Editing a nanobody against a stress responsive alpha-beta barrel protein

A valine near the end of a helix, just after a glycine, lay at the centre of the site on this target, a stress responsive alpha-beta barrel domain-containing protein from Marinomonas mediterranea. The site also took in the following strand and a loop from early in the chain. All structures and outcomes here were computed, and none was tested at the bench.

Target sequence, possibly a single domain of the protein: MLQHYVVLKYQPETPESHINEFIARMRTLEKEIEHVKYLEIGRDELKEGRSWDLILIMKFESLDSLRAYQEHPKHQDIMRFNGVYVDNIAAIDYTI

Starting nanobody (VHH): EVQLVESGGGLVQAGGSLRLSCVASGILVEDSVLAWYRQPPGNERDWVATIYGDQIRYADSVKGRFTVSRDNAKNTLYLQMNSLEPEDTATYYCWDFLSQIWGQGTLVTVSS

The two are predicted to dock like this:
Amino acid sequence: MLQHYVVLKYQPETPESHINEFIARMRTLEKEIEHVKYLEIGRDELKEGRSWDLILIMKFESLDSLRAYQEHPKHQDIMRFNGVYVDNIAAIDYTI
Amino acid sequence: EVQLVESGGGLVQAGGSLRLSCVASGILVEDSVLAWYRQPPGNERDWVATIYGDQIRYADSVKGRFTVSRDNAKNTLYLQMNSLEPEDTATYYCWDFLSQIWGQGTLVTVSS
Repeated sequence: MLQHYVVLKYQPETPESHINEFIARMRTLEKEIEHVKYLEIGRDELKEGRSWDLILIMKFESLDSLRAYQEHPKHQDIMRFNGVYVDNIAAIDYTI
Repeated sequence: EVQLVESGGGLVQAGGSLRLSCVASGILVEDSVLAWYRQPPGNERDWVATIYGDQIRYADSVKGRFTVSRDNAKNTLYLQMNSLEPEDTATYYCWDFLSQIWGQGTLVTVSS
């Protein structure tokens, strides 16, 4: 299994409605793309200087499955929707 | 393959203007989430502006002074910088959100 972690920091004054819609679209995407074996979405609660805003925790069977997910048109549409408000993004990927 | 090439940086006096260009290949600027970032000397990279379709967002520090635009025929993103201040001194980068590709950057120096 490939573990895929993505953390997001949003621009100042990003509406809560945008983040909620992104989460909703990701939950729909999970149901539509078979490569996604696990999806957890977390919102940061501490809001400290080192804190980011949102985490996606995902599992895929392989690197090829992750690439198929990343290249999927529905994923790319959701990423474009979200990306207008994103300040920064980081990721970690490893096999378990 | 996505490539982004910035140009138009240079030395300008405070109160002056400069226009930066970012020529894209491998993507269409009209269909992409594109951003300008800047890295002041010795500091982290800061978000400046993002454009996608008709949506344009600006950092508070540049609102009213900087304007993002596109030329779709030239596949080029622009940053028009007016009323420049010494605090605007930085290397300016173009970035494509979907590909995560950065340009090489163009240096802007604003002298007082």

Residues were numbered sequentially along each chain, not by an antibody scheme. In the starting model, the binder's CDR2 gathered around target V84, CDR1 met target R80 and G83, and CDR3 reached from the helix to the strand. Each step made one binder edit to the reference, the best design up to that point.

1. F97→L was predicted to diminish binding sharply. In the reference, this CDR3 phenylalanine lay across target M79, G83, V86 and I89, a largely nonpolar patch where helix gives way to strand. With leucine, the model found no reliable placement for the binder, so there were no new contacts to compare. The edit was dropped.

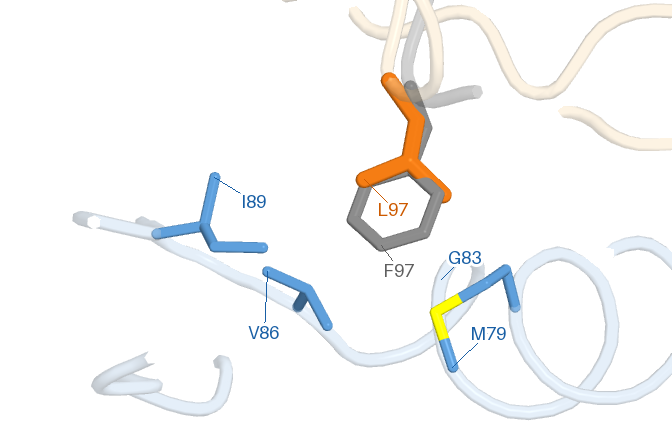
F97→L beside target M79, G83, V86 and I89, with the old side chain in gray, the new one in orange and target residues in blue. Each close-up shows one of several predicted models, with close polar atoms joined by dashes; the discussion ignores those that don't recur across predictions.

2. With Q55→Y, predicted affinity fell steeply. The CDR2 glutamine had rested against target V84, and the tyrosine did the same. An aromatic ring might seem a good partner for valine, but it gained no further contact, and the contacts did not explain the loss. Q55 stayed.

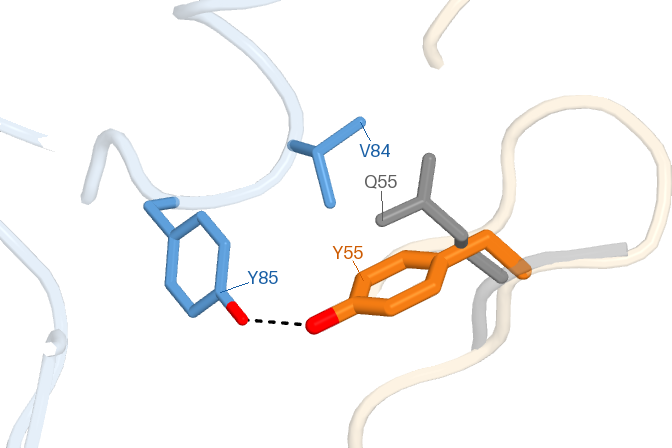
Q55→Y with target V84 and Y85.

3. F97→S was predicted to be harmful. Where phenylalanine had covered target M79, G83, V86 and I89, serine only grazed G83. A small polar side chain probably left much of that patch uncovered, although this did not explain why leucine had fared worse still. F97 was retained.

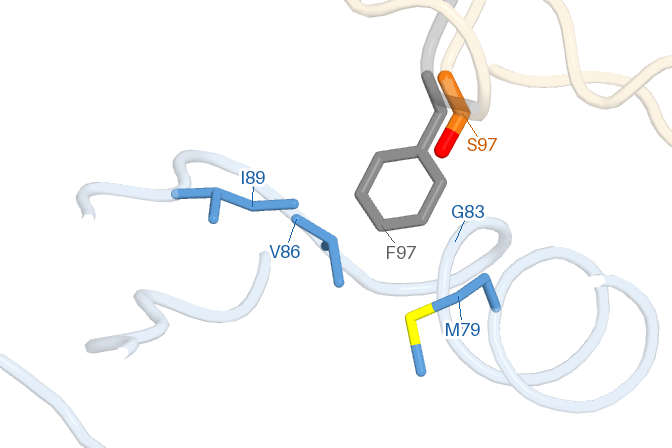
F97→S with target M79, G83, V86 and I89.

4. Predicted affinity fell with R57→T. The CDR2 arginine had hydrogen-bonded to target Q11 and the backbone of P12 while lying against Q11, V84 and Y85. Threonine kept both interactions with Q11 and found a hydrogen bond to the V84 backbone, but lost the P12 bond and the packing against V84 and Y85. Binder W47, in the framework, also came away from target P12. Arginine's length apparently let it bridge loop and helix more fully, and it was kept.

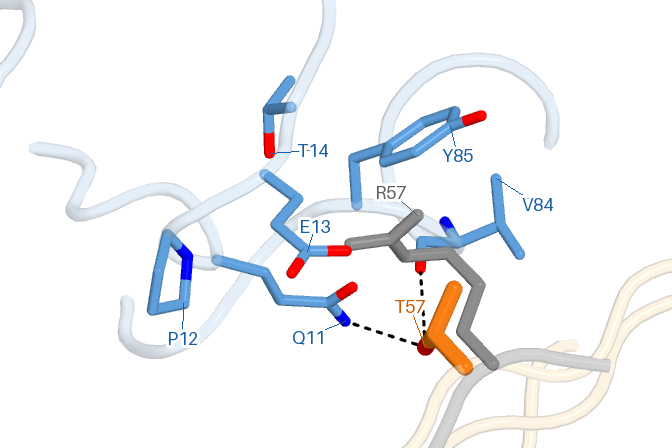
R57→T with target Q11, P12, E13, T14, V84 and Y85.

5. F97→I was predicted to be harmless, leaving the design about level with the reference. Isoleucine gave up target M79 but still covered G83, V86 and I89, so an aromatic ring did not appear essential. Since leucine has the same size and had done far worse, side-chain shape may have mattered as well as hydrophobicity. The reference kept F97.

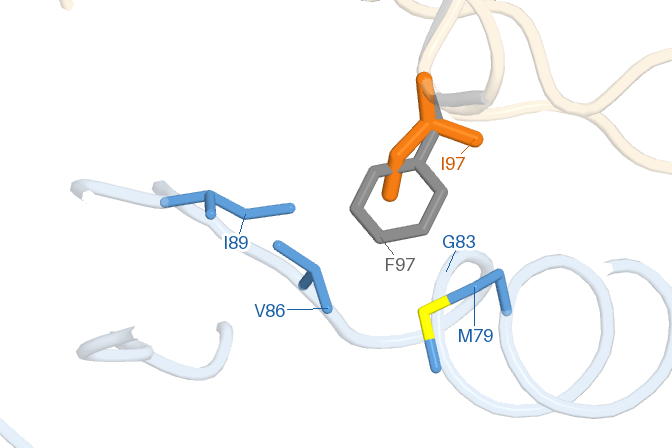
F97→I with target M79, G83, V86 and I89.

6. L98→M was predicted to boost binding. This CDR3 leucine had sat against target Q76 and M79 on the helix, and methionine held both while extending to R80. Elsewhere, binder framework Y37, already bonded to the backbone of target D87, gained a hydrogen bond to that residue. A flexible, unbranched, nonpolar chain plausibly followed the helix surface better, reaching the aliphatic part of the arginine. The M98 design became the reference.

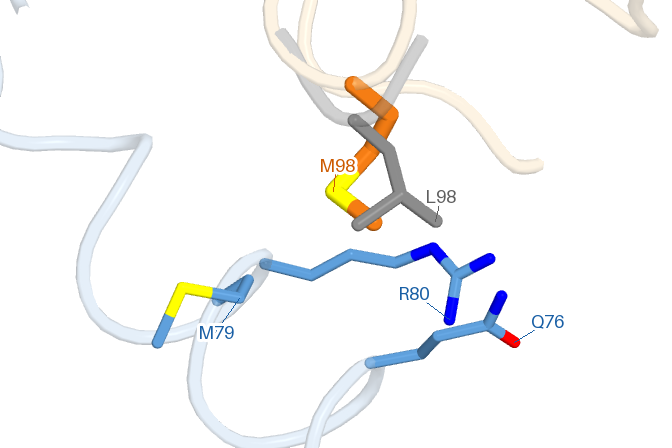
L98→M with target Q76, M79 and R80.

7. Q55→W was predicted to be very harmful. Tryptophan kept glutamine's contact with target V84 and added Y85, while binder Q100 in CDR3 picked up target I89. However, binder R57 lost its packing against V84. Both aromatics at position 55 had now done badly, suggesting that bulk was unwelcome here, though only tryptophan showed this effect on R57. The edit was discarded.

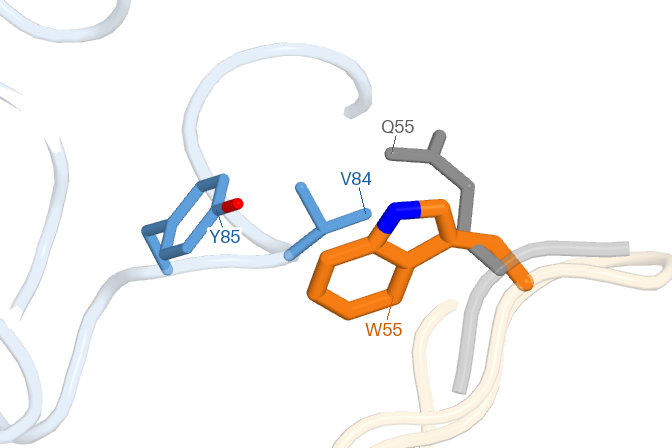
Q55→W with target V84 and Y85.

8. Y52→F left predicted affinity essentially unchanged. Both CDR2 rings lay against target R80 and V84. The tyrosine hydroxyl therefore seemed dispensable, with the ring supplying the useful surface. Y52 remained in the reference.

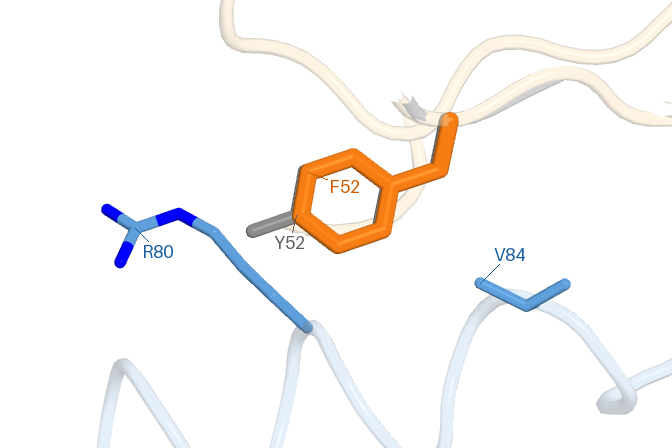
Y52→F with target R80 and V84.

9. M98→R brought a large fall in predicted affinity. Arginine formed a salt bridge with target E71, but abandoned methionine's contacts with Q76, M79 and R80. The ion pair apparently could not replace nonpolar packing along the helix, and a positive charge may have been a poor neighbour for target R80. M98 was kept.

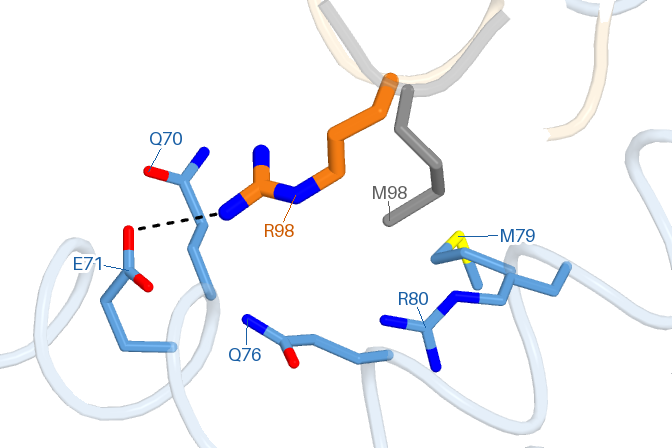
M98→R with target Q70, E71, Q76, M79 and R80.

10. T50→G was predicted to diminish binding. The CDR2 threonine had hydrogen-bonded to target Q11 and touched V84, whereas glycine made no lasting contact. Binder R57 also lost V84. Binder V33 gained that valine, and binder K63 formed a salt bridge with target E13, but these did not make up the difference. Threonine, with a hydroxyl and a methyl, seemed well suited to a spot between a polar and a nonpolar residue, and it stayed.

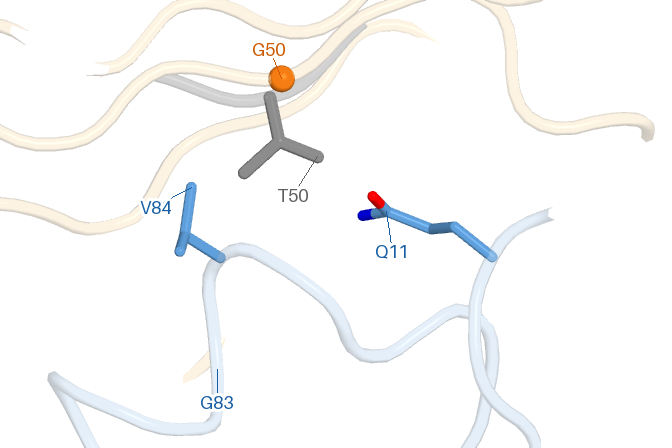
T50→G with target Q11, G83 and V84.

11. F97→L, this time alongside M98, was again predicted to be strongly harmful. In this reference, phenylalanine covered target M79, G83 and V86, and leucine kept only G83 and V86. Binder M98 lost target Q76 and R80, and binder W47 lost target P12. Losing M79 alone was an unlikely cause, since isoleucine had lost it harmlessly in step 5. The wider losses suggested that leucine disturbed how the binder was seated. The edit was rejected.

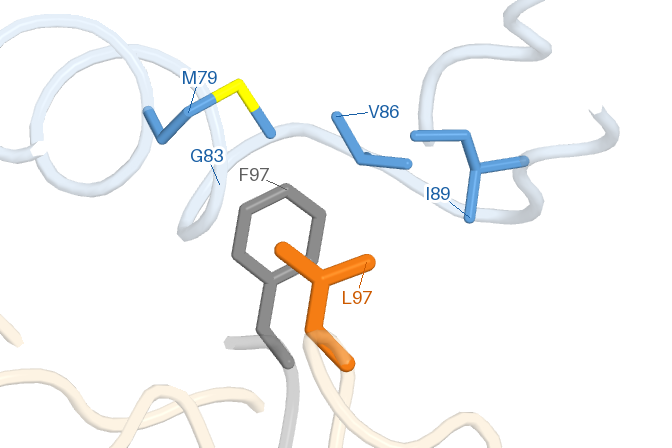
F97→L in the M98 design, with target M79, G83, V86 and I89.

12. With Y52→E, predicted affinity fell. Glutamate still lay against target R80 and V84, and binder F97 regained target I89. No salt bridge with R80 appeared, despite the opposite charges. The acid probably offered a poorer packing surface than the ring, so tyrosine was retained.

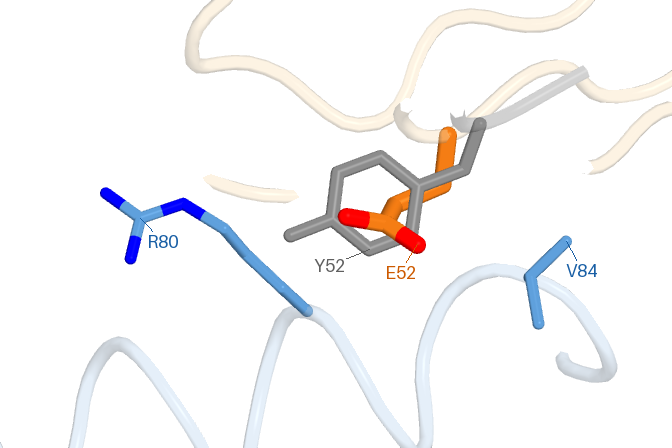
Y52→E with target R80 and V84.

13. V33→Q was predicted to diminish binding severely. The CDR1 valine had fitted against target R80 and G83, and with glutamine no dependable binding arrangement emerged. Glycine lets a partner come close to the helix backbone, so a longer polar side chain may have lacked room, though the model could not show this. V33 stayed.

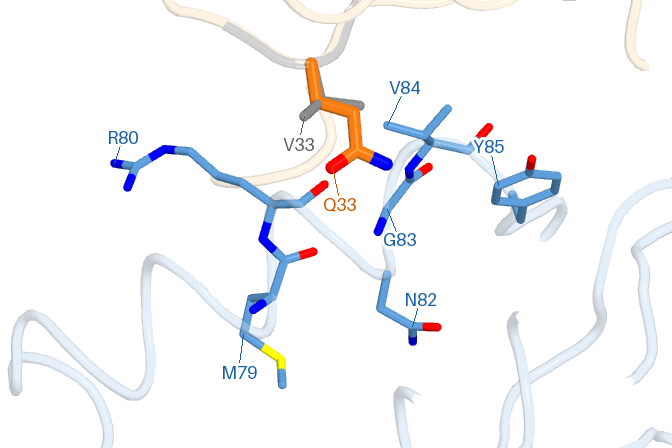
V33→Q, laid onto the earlier design's pose, with target M79, R80, N82, G83, V84 and Y85.

14. Predicted affinity rose with W95→K. This CDR3 tryptophan had packed against target I89 at the start, but in the current reference it only brushed V86 and D87. Lysine made similarly faint contact with D87 and N88. Binder Q100 gained target I89, while binder Y37 lost the hydrogen bond to D87 acquired in step 6. A positive charge near the aspartate, or less bulk, might have helped, but no salt bridge formed and the contacts left the gain largely unexplained. K95 joined M98 in the new reference.

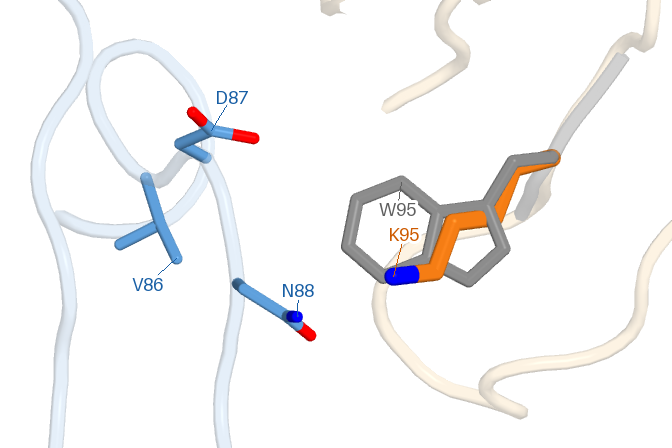
W95→K with target V86, D87 and N88.

15. Y52→D was predicted to be highly harmful. Tyrosine had covered target R80 and V84, but the aspartate design could not be placed on the target with confidence. Aspartate carries glutamate's charge on a shorter chain, so it presumably had even less surface to substitute for the ring. The reference was unchanged.

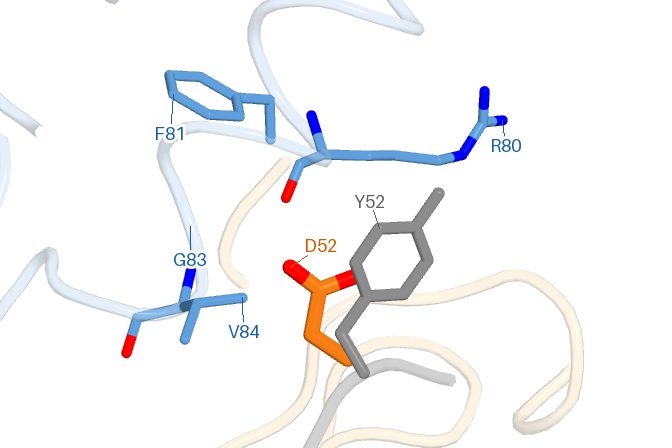
Y52→D with target R80, F81, G83 and V84.

16. Y52→M lowered predicted affinity. Methionine kept tyrosine's contact with target V84 but lost R80. Nonpolar character alone seemed insufficient: of the replacements tried, only phenylalanine had matched tyrosine, pointing to a preference for a flat ring across both residues. Y52 was kept.

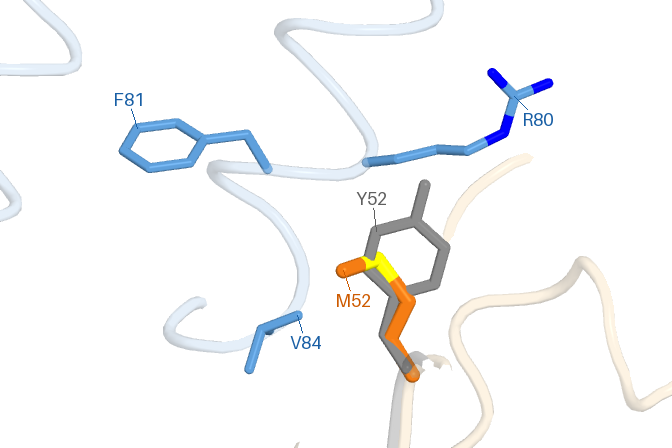
Y52→M with target R80, F81 and V84.

The best design overall came from step 14 and carried W95→K/L98→M. Its predicted binding was far better than that of the starting nanobody, and its interface was modelled with confidence.

Final sequence: EVQLVESGGGLVQAGGSLRLSCVASGILVEDSVLAWYRQPPGNERDWVATIYGDQIRYADSVKGRFTVSRDNAKNTLYLQMNSLEPEDTATYYCKDFMSQIWGQGTLVTVSS

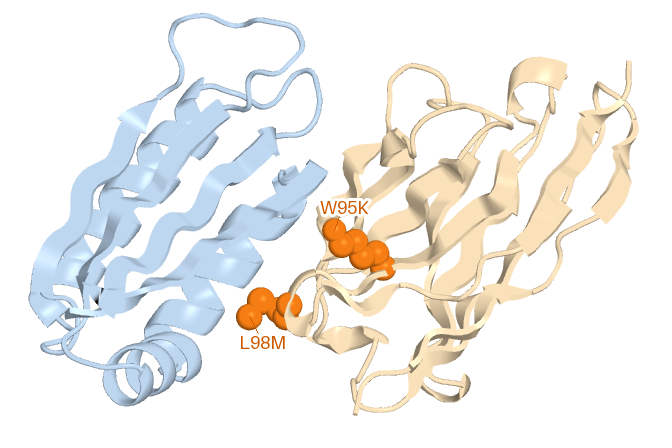
The final complex, with the target in pale blue, the binder in pale orange and the side chains that differ from the start as orange spheres.

The predictions favored a binder that covered the target helix from Q76 to V84 with closely fitted, mostly nonpolar side chains. On the binder, that meant a compact valine at 33 against target R80 and G83, an aromatic ring at 52 across R80 and V84, phenylalanine or isoleucine at 97 over G83, V86 and I89, and methionine at 98 along Q76, M79 and R80. Binder T50 and R57 tied target V84 to the Q11 loop through packing and hydrogen bonds, supported by W47 on that loop. At the strand, binder Y37 bonded to the target D87 backbone, Q100 touched I89, and lysine was preferred to tryptophan at 95.

The predictions disfavored aromatics at binder position 55, acids or methionine at 52, glutamine at 33, leucine or serine at 97, arginine at 98, and shortening T50 or R57. New salt bridges did not rescue designs that had given up packing on the helix.